# Shaping a nanobody against ArsD

The nanobody covers a mixed surface of strands, loops and helix edges, where hydrophobic side chains lie among charged ones. The target is ArsD, the arsenical resistance operon trans-acting repressor from Desulfocurvibacter africanus.

Target sequence: MPNVIIDLYIPHASCPCSPARNDPKADRFNTLLLDLKEQRPGLAYRVFALNTHFAMFKTNLQVAAVLRDEGHDALPLIFVEGELRFKGSYPVREELEAVLNERENTGRLGA

Starting nanobody: DVQLQASGGGSVQAGGSLRLSCVASQNISIFYGVGWYRQVPGSQRERVALILSEMIFYAGSVEGRFTISRDNAKNSIYLQMNNLKPEDSAVYYCRAPGDRSYWGQGTQVTVSS

Computed backbone of the complex, before any changes:
């Protein structure tokens, strides 16, 4: 069982059949996730694209509400352990690692 | 922000069962993820169970023994703990993402051998 789960919501899945249409920012972020997964064995991630997983965008009320209120420009949505941590742009490695390290190093529970 | 209050802890002998409850101040159906965590003083907190959208994840140490569930009508999340072991002794906390920086007081579970 993974120790940290990242759920990523994006507008369009990369297609090998048409690589020029793929978003290079999304591709760079996927490379970052692959690198992090190799370095952090407890890290898992899932990717949901609007064009291939549209049901996930409708049935998850938090996702549906963001898209209703802000439109598709709110994508990507990046959930870390169920919490929405990044919206509208992909974080750089340092930003994502800060969030991951926050979960590993903090024992803050209760007052 | 959502306020979550865990209850239902207590002392049991190994092999026993307990059911923890967590009551939310707001409608829990709007949250992408909800879960249970536990902590022994001086250690990092451990995720015990997580509902993430419609998928459920358990820590390996509790899989097959613990069951997370939710009841939207009661704004509640439950943790059924069966076949308890002394290493399950901890303070148990529930969480929804809108309250990530504050966990409130949890409920103590103590399992004696």
């Amino acid at each position: 069982m993974p120790n940290v789960i990242i759920d990523l919501y994006i507008p369009h899945a990369s297609c090998p059949c048409s690589p020029a249409r793929n978003d290079p920012k999304a591709d760079r972020f996927n490379t970052l996730l692959l690198d992090l997964k190799e370095q952090r064995p407890g890290l898992a991630y899932r990717v949901f694209a609007l064009n291939t997983h549209f049901a996930m965008f409708k049935t998850n009320l938090q996702v549906a509400a963001v898209l209703r209120d802000e439109g598709h420009d709110a994508l990507p949505l990046i959930f870390v352990e169920g919490e929405l941590r990044f919206k509208g742009s992909y974080p750089v490695r340092e930003e994502l690692e800060a969030v991951l390290n926050e979960r590993e190093n903090t024992g803050r529970l209760g007052a | 922000d959502v306020q979550l209050q865990a209850s239902g802890g207590g002392s049991v002998q190994a092999g026993g069962s307990l059911r923890l409850s967590c009551v939310a101040s707001q409608n829990i159906s709007i949250f992408y993820g909800v879960g249970w965590y536990r902590q022994v003083p001086g250690s990092q907190r451990e995720r015990v169970a997580l509902i993430l959208s419609e998928m459920i994840f358990y820590a390996g140490s509790v899989e097959g023994r613990f069951t997370i569930s939710r009841d939207n009508a009661k704004n509640s999340i439950y943790l059924q703990m069966n076949n308890l072991k002394p290493e399950d002794s901890a303070v148990y906390y529930c969480r929804a993402p809108g309250d990530r920086s504050y966990w409130g007081q949890g409920t103590q579970v103590t399992v004696s051998s």

All structures and binding effects here are computed from a prediction model's view of the interface, not measured. Numbering is sequential along each chain, not by an antibody scheme. Mutations are always in the nanobody, and each variant is compared with the parent sequence, the best design so far.

## p.Leu52Tyr

Problem: Leu52 in CDR2 rests against target Ile5. What does tyrosine do here?

Solution: It is predicted to impair binding, and the model cannot place the variant reliably. The ring may be too bulky.

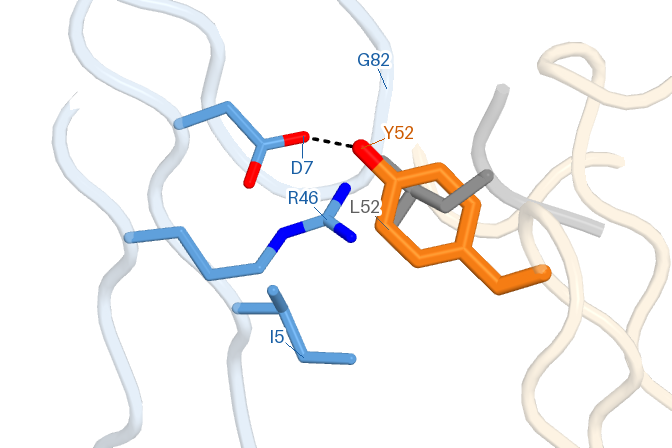
p.Leu52Tyr near target Ile5 and Arg46, with the old side chain gray, the new one orange and target residues blue. Each close-up shows one of several predicted models, with close polar atoms joined by dashes; the discussion ignores those that don't recur across predictions.

## p.Ile30Tyr and p.Pro97Ala

Problem: Ile30 in CDR1 grazes target Gln62, while Pro97 in CDR3 lies against target Gly82 and Glu83. How does replacing both fare?

Solution: The variant is more likely to bind, by the model, and becomes the parent sequence. Tyr30 reaches target Leu61, and Ala97 keeps the Gly82 contact. Added packing or a freer backbone could be responsible.

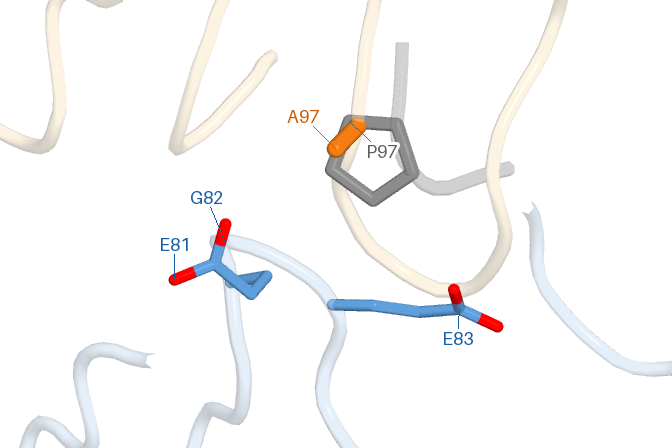
p.Pro97Ala beside target Gly82 and Glu83.

## p.Ala59Phe

Problem: Ala59 in CDR2 only brushes target Met1. What follows from phenylalanine?

Solution: It is predicted to impair binding severely, leaving no dependable pose. Crowding is possible, but so faint a contact explains little.

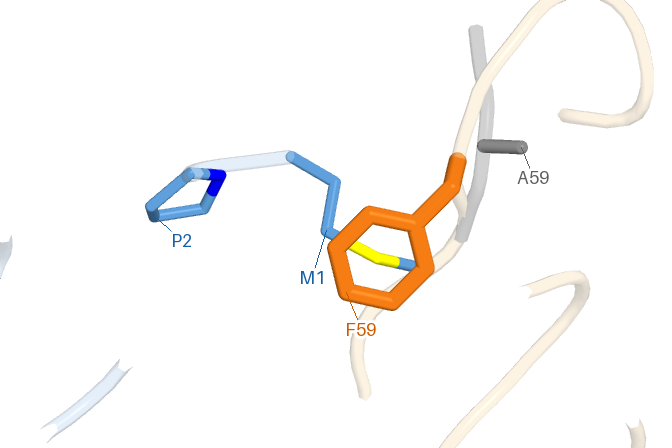
p.Ala59Phe superposed on the parent complex near target Met1 and Pro2.

## p.Ser101Asp

Problem: Ser101 in CDR3 hydrogen-bonds to target Glu83. How does aspartate compare?

Solution: By the model, the variant is far less likely to bind. It docks differently, with Asp101 near the similarly charged target Asp73. Repulsion from Glu83 may disfavor the original pose.

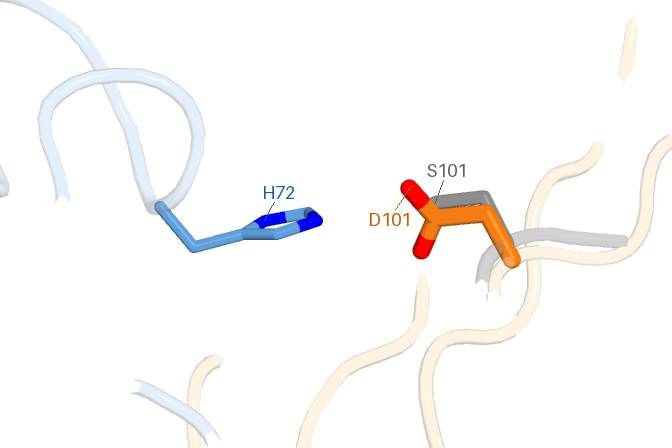
p.Ser101Asp near target His72, with parent and variant superposed.

## p.Tyr32Trp and p.Tyr58Arg

Problem: Tyr32 in CDR1 hydrogen-bonds to target Asp7 and Tyr9 and nestles against Asn60, Phe79 and Gly82. Tyr58 in CDR2 skims target Met1. What happens when both change?

Solution: The pair is predicted to impair binding greatly, and no convincing complex emerges. Tryptophan is larger and lacks the hydroxyl, making it the likelier cause, though Arg58 may contribute.

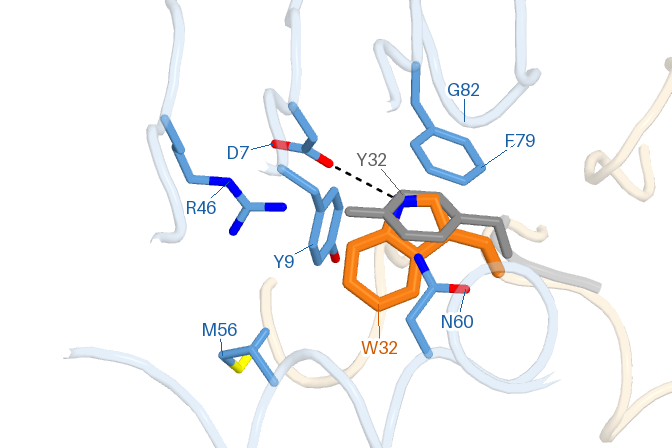
p.Tyr32Trp among target Asp7, Tyr9, Asn60 and Phe79.

## p.Ser53Gly

Problem: Ser53 in CDR2 hydrogen-bonds to target Asn60. What does glycine do?

Solution: The variant is much less likely to bind, by the model, and its placement is uncertain. Glycine removes the hydroxyl and may loosen the loop.

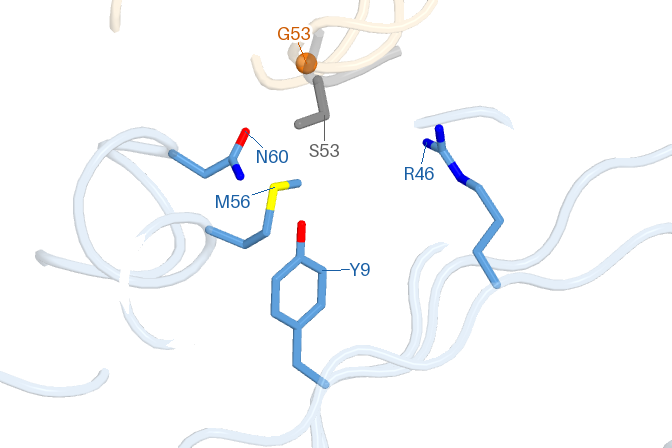
p.Ser53Gly superposed on the parent complex near target Tyr9 and Asn60.

## p.Phe57Tyr

Problem: Phe57 in CDR2 contacts target Met1 and Ile5. What is the effect of adding a hydroxyl?

Solution: The mutation is predicted to improve binding and joins the parent sequence. Tyr57 keeps those contacts and adds target Pro2, apparently covering the target's N-terminus more fully.

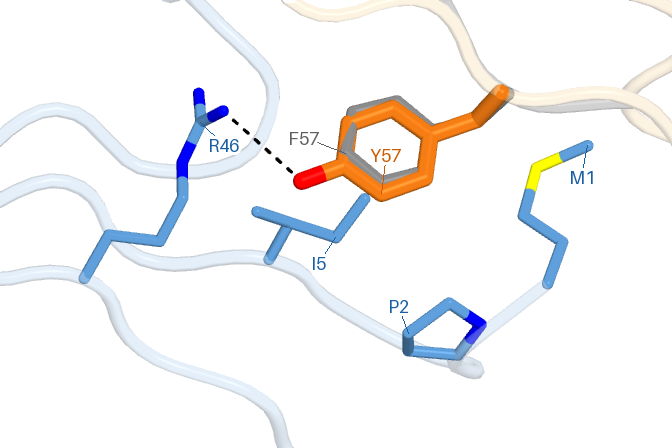
p.Phe57Tyr beside target Met1, Pro2 and Ile5.

## p.Ala97Asn and p.Ser101Lys

Problem: Ala97 sits against target Gly82, and Ser101 bonds to target Glu83. How do asparagine and lysine fare?

Solution: Together they are predicted to impair binding sharply. Lys101 forms salt bridges with target Glu83 and Glu104 but approaches the positive Arg85. Asn97 hydrogen-bonds to the target's Glu81 backbone, while nanobody Arg95 loses its bond there. That trade may be costly, although neither mutation is isolated.

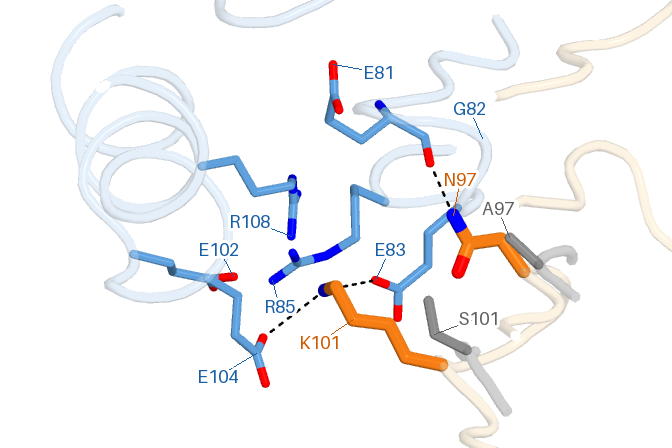
p.Ala97Asn and p.Ser101Lys near target Glu81, Glu83, Arg85 and Glu104.

## p.Ser53Asn

Problem: Ser53 bonds to target Asn60. What changes with a longer polar side chain?

Solution: The variant is less likely to bind, by the model. Asn53 touches Asn60 but bonds to target Tyr9 instead. Nanobody Tyr32 loses target Val63, and Tyr57 loses target Met1, suggesting a shifted fit.

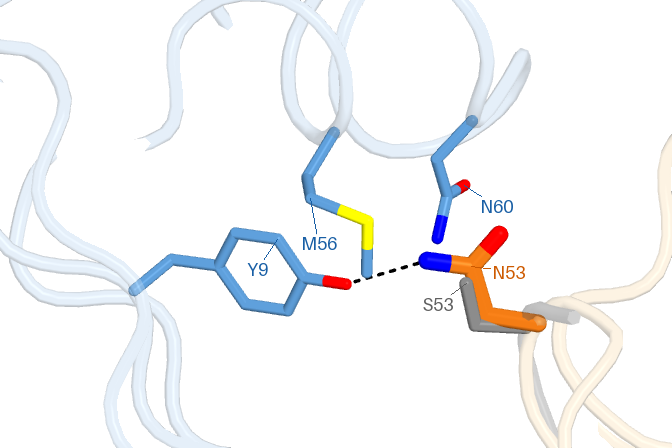
p.Ser53Asn near target Tyr9, Met56 and Asn60.

## p.Tyr30Phe and p.Ala97Val

Problem: Tyr30 now rests on target Leu61 and Ala65, and Ala97 on target Gly82. What do more hydrophobic replacements do?

Solution: They are predicted to impair binding heavily, with no trustworthy pose. Branched valine may crowd the Gly82 loop, though Phe30 cannot be excluded.

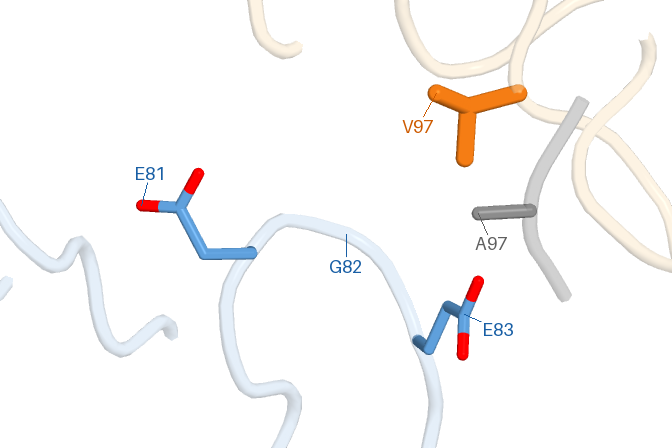
p.Ala97Val beside target Glu81, Gly82 and Glu83.

## p.Ser101Arg

Problem: Ser101 bonds to the acidic target Glu83. How does arginine compare?

Solution: Predicted binding is about unchanged, so serine stays. Arg101 forms a salt bridge with Glu83, and nanobody Arg95 gains one with target Glu104. The nearby target Arg85 and lost packing between nanobody Tyr32 and target Val63 may offset these gains.

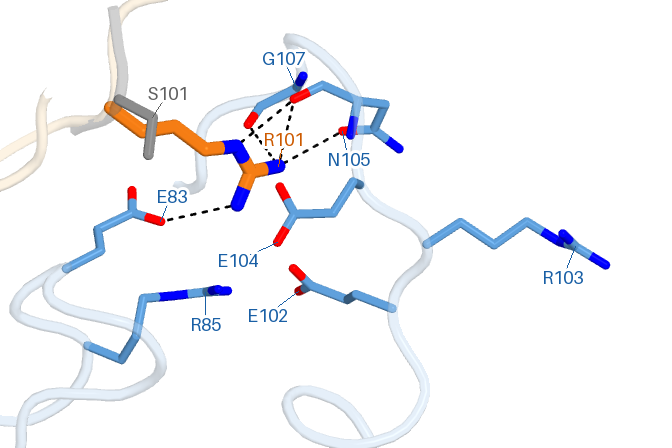
p.Ser101Arg near target Glu83, Arg85 and Glu104.

## p.Tyr57Phe and p.Asp99Ser

Problem: Tyr57 covers target Met1, Pro2 and Ile5, while Asp99 in CDR3 grazes target Gln62, Glu83 and Leu84. What does this pair do?

Solution: By the model, the variant is less likely to bind. Ser99 remains peripheral, and Phe57 loses Pro2. This fits the earlier preference for tyrosine, though Ser99 may also matter.

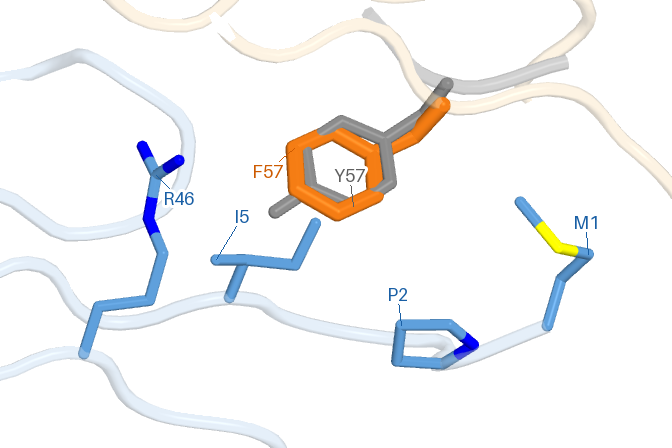
p.Tyr57Phe beside target Met1, Pro2 and Ile5.

## p.Tyr30Met

Problem: Tyr30 lies against target Leu61 and Ala65. What happens with flexible methionine?

Solution: The variant is about as likely to bind, by the model, and tyrosine stays. Met30 touches Leu61 but not Ala65, so the ring seems dispensable.

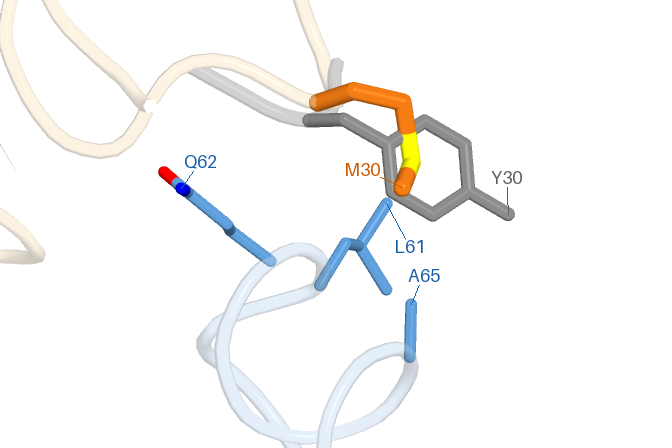
p.Tyr30Met near target Leu61, Gln62 and Ala65.

## p.Ser53Ala and p.Ala97Pro

Problem: Ser53 bonds to target Asn60, and Ala97 contacts target Gly82. How do alanine and a return to proline fare?

Solution: They are predicted to impair binding markedly. Ala53 cannot make the hydrogen bond, Pro97 merely brushes target Glu81, and nanobody Tyr32 loses target Val63. Either mutation could contribute.

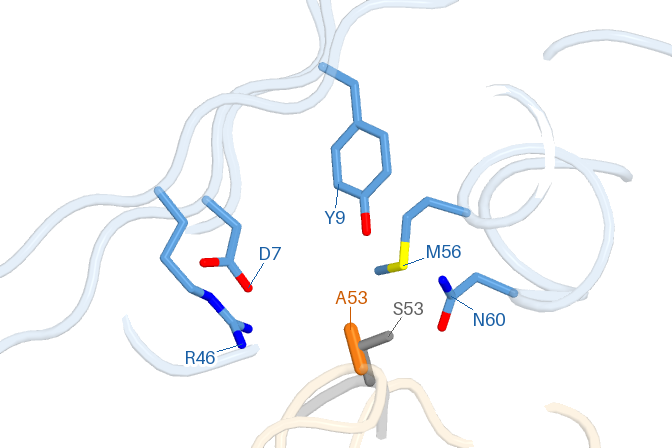
p.Ser53Ala near target Tyr9, Met56 and Asn60.

## p.Tyr30Val and p.Arg100Asn

Problem: Tyr30 contacts target Leu61 and Ala65, while Arg100 in CDR3 skims target Glu83. What follows from shortening both?

Solution: Predicted binding holds roughly level, and the parent sequence stands. Val30 only grazes target Leu61 and Gln62, and Asn100 stays marginal. Neither position seems critical, hinting that Ala97 supplies the earlier gain shared with Tyr30.

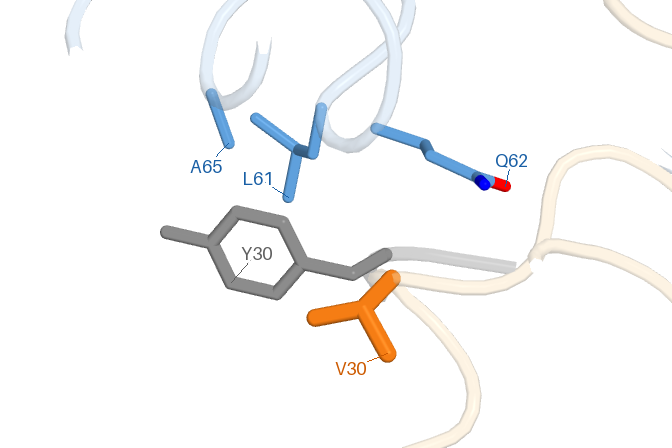
p.Tyr30Val near target Leu61, Gln62 and Ala65.

## p.Leu52Tyr and p.Ser53Asp

Problem: Leu52 contacts target Ile5 and makes a backbone hydrogen bond with target Arg46. Ser53 bonds to target Asn60. What happens when both are replaced?

Solution: The variant is far less likely to bind, by the model, and lacks a credible pose. Tyr52 is already unfavorable alone, and Asp53 may add repulsion from target Asp7.

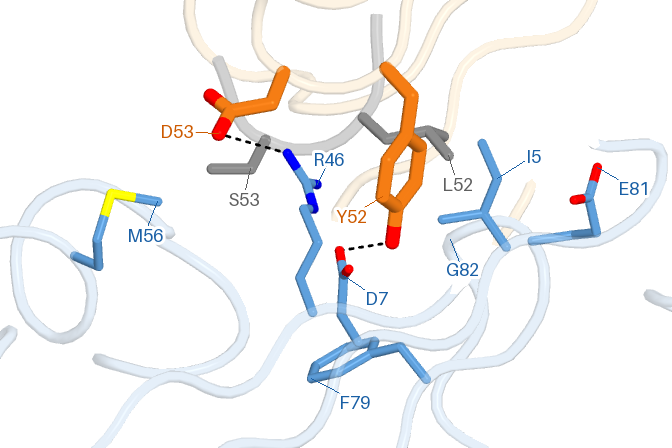
p.Leu52Tyr and p.Ser53Asp near target Ile5, Asp7 and Arg46.

## p.Gly33Glu and p.Gly98Arg

Problem: Gly33 in CDR1 lightly touches target Gly82, and Gly98 in CDR3 makes a backbone-to-backbone hydrogen bond with target Leu84. What do charged side chains do?

Solution: They are predicted to impair binding drastically, leaving the pose unresolved. Either long side chain may lack room, and Glu33 would bring negative charge toward an acidic patch.

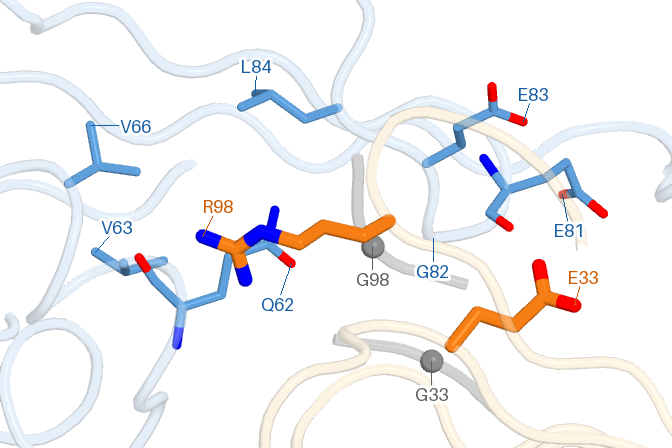
p.Gly33Glu and p.Gly98Arg superposed on the parent complex near target Glu81, Gly82, Glu83 and Leu84.

## p.Leu52Ile and p.Gly98Asn

Problem: Leu52 contacts target Ile5 and Arg46, and Gly98 pairs with the target's Leu84 backbone. How do isoleucine and asparagine fare?

Solution: The pair is predicted to improve binding and is carried forward. Ile52 loses the Arg46 bond but packs against target Ile5, Glu81 and Gly82, while Asn98 preserves the backbone pairing. Nanobody Glu54 and Arg95 gain salt bridges with target Arg46 and Glu83, respectively. Isoleucine's shape may seat the loops better, but the credit cannot be divided.

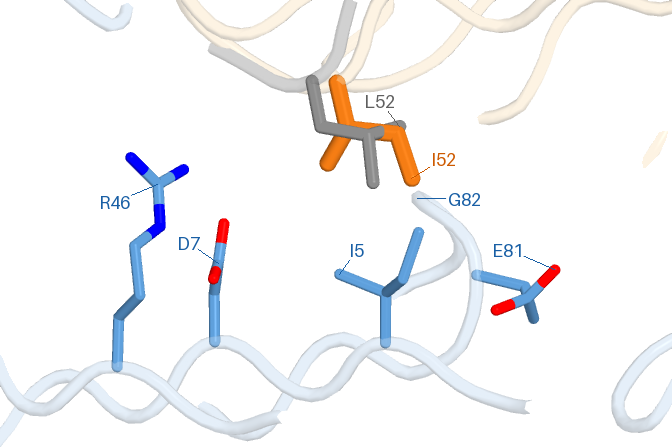
p.Leu52Ile among target Ile5, Glu81 and Gly82.

## The resulting design

The best design carries p.Ile30Tyr, p.Leu52Ile, p.Phe57Tyr, p.Pro97Ala and p.Gly98Asn. By the model, it is far more likely to bind than the starting nanobody, and its interface is predicted with confidence.

Final nanobody: DVQLQASGGGSVQAGGSLRLSCVASQNISYFYGVGWYRQVPGSQRERVALIISEMIYYAGSVEGRFTISRDNAKNSIYLQMNNLKPEDSAVYYCRAANDRSYWGQGTQVTVSS

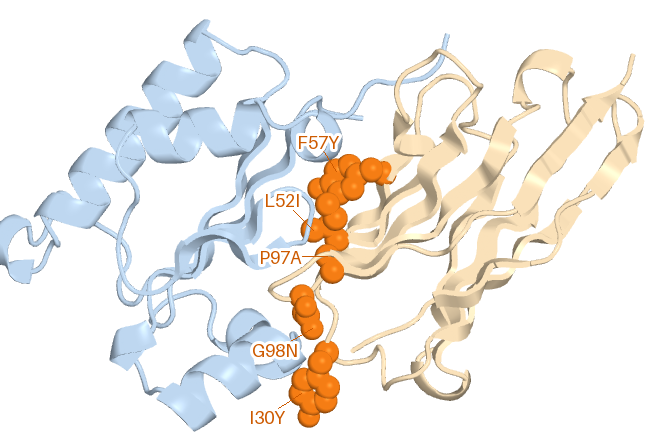
The final complex, with the target pale blue, the nanobody pale orange and side chains that differ from the start as orange spheres.

## What ArsD wants from a binder

The predictions favor close-fitting side chains at the center: Tyr32 bonding to target Asp7 and Tyr9, Ser53 bonding to target Asn60, and an aliphatic residue such as Ile52 against target Ile5. Tyr57 suits the target's N-terminus. In CDR3, they favor a small Ala97, backbone pairing from position 98 to target Leu84, and serine or arginine at 101 facing target Glu83.

Nanobody Arg47, Glu54 and Arg95 supply modelled salt bridges to target Glu81, Arg46 and Glu83, respectively, although none is tested by mutation. Positions 30 and 100 appear tolerant.

The predictions argue against aromatic bulk at 52 or 59, replacing Ser53, and negative charge at 101. Less certainly, since the evidence comes from paired mutations, they disfavor enlarging 32 or 97 and placing long charged side chains at 33 or 98.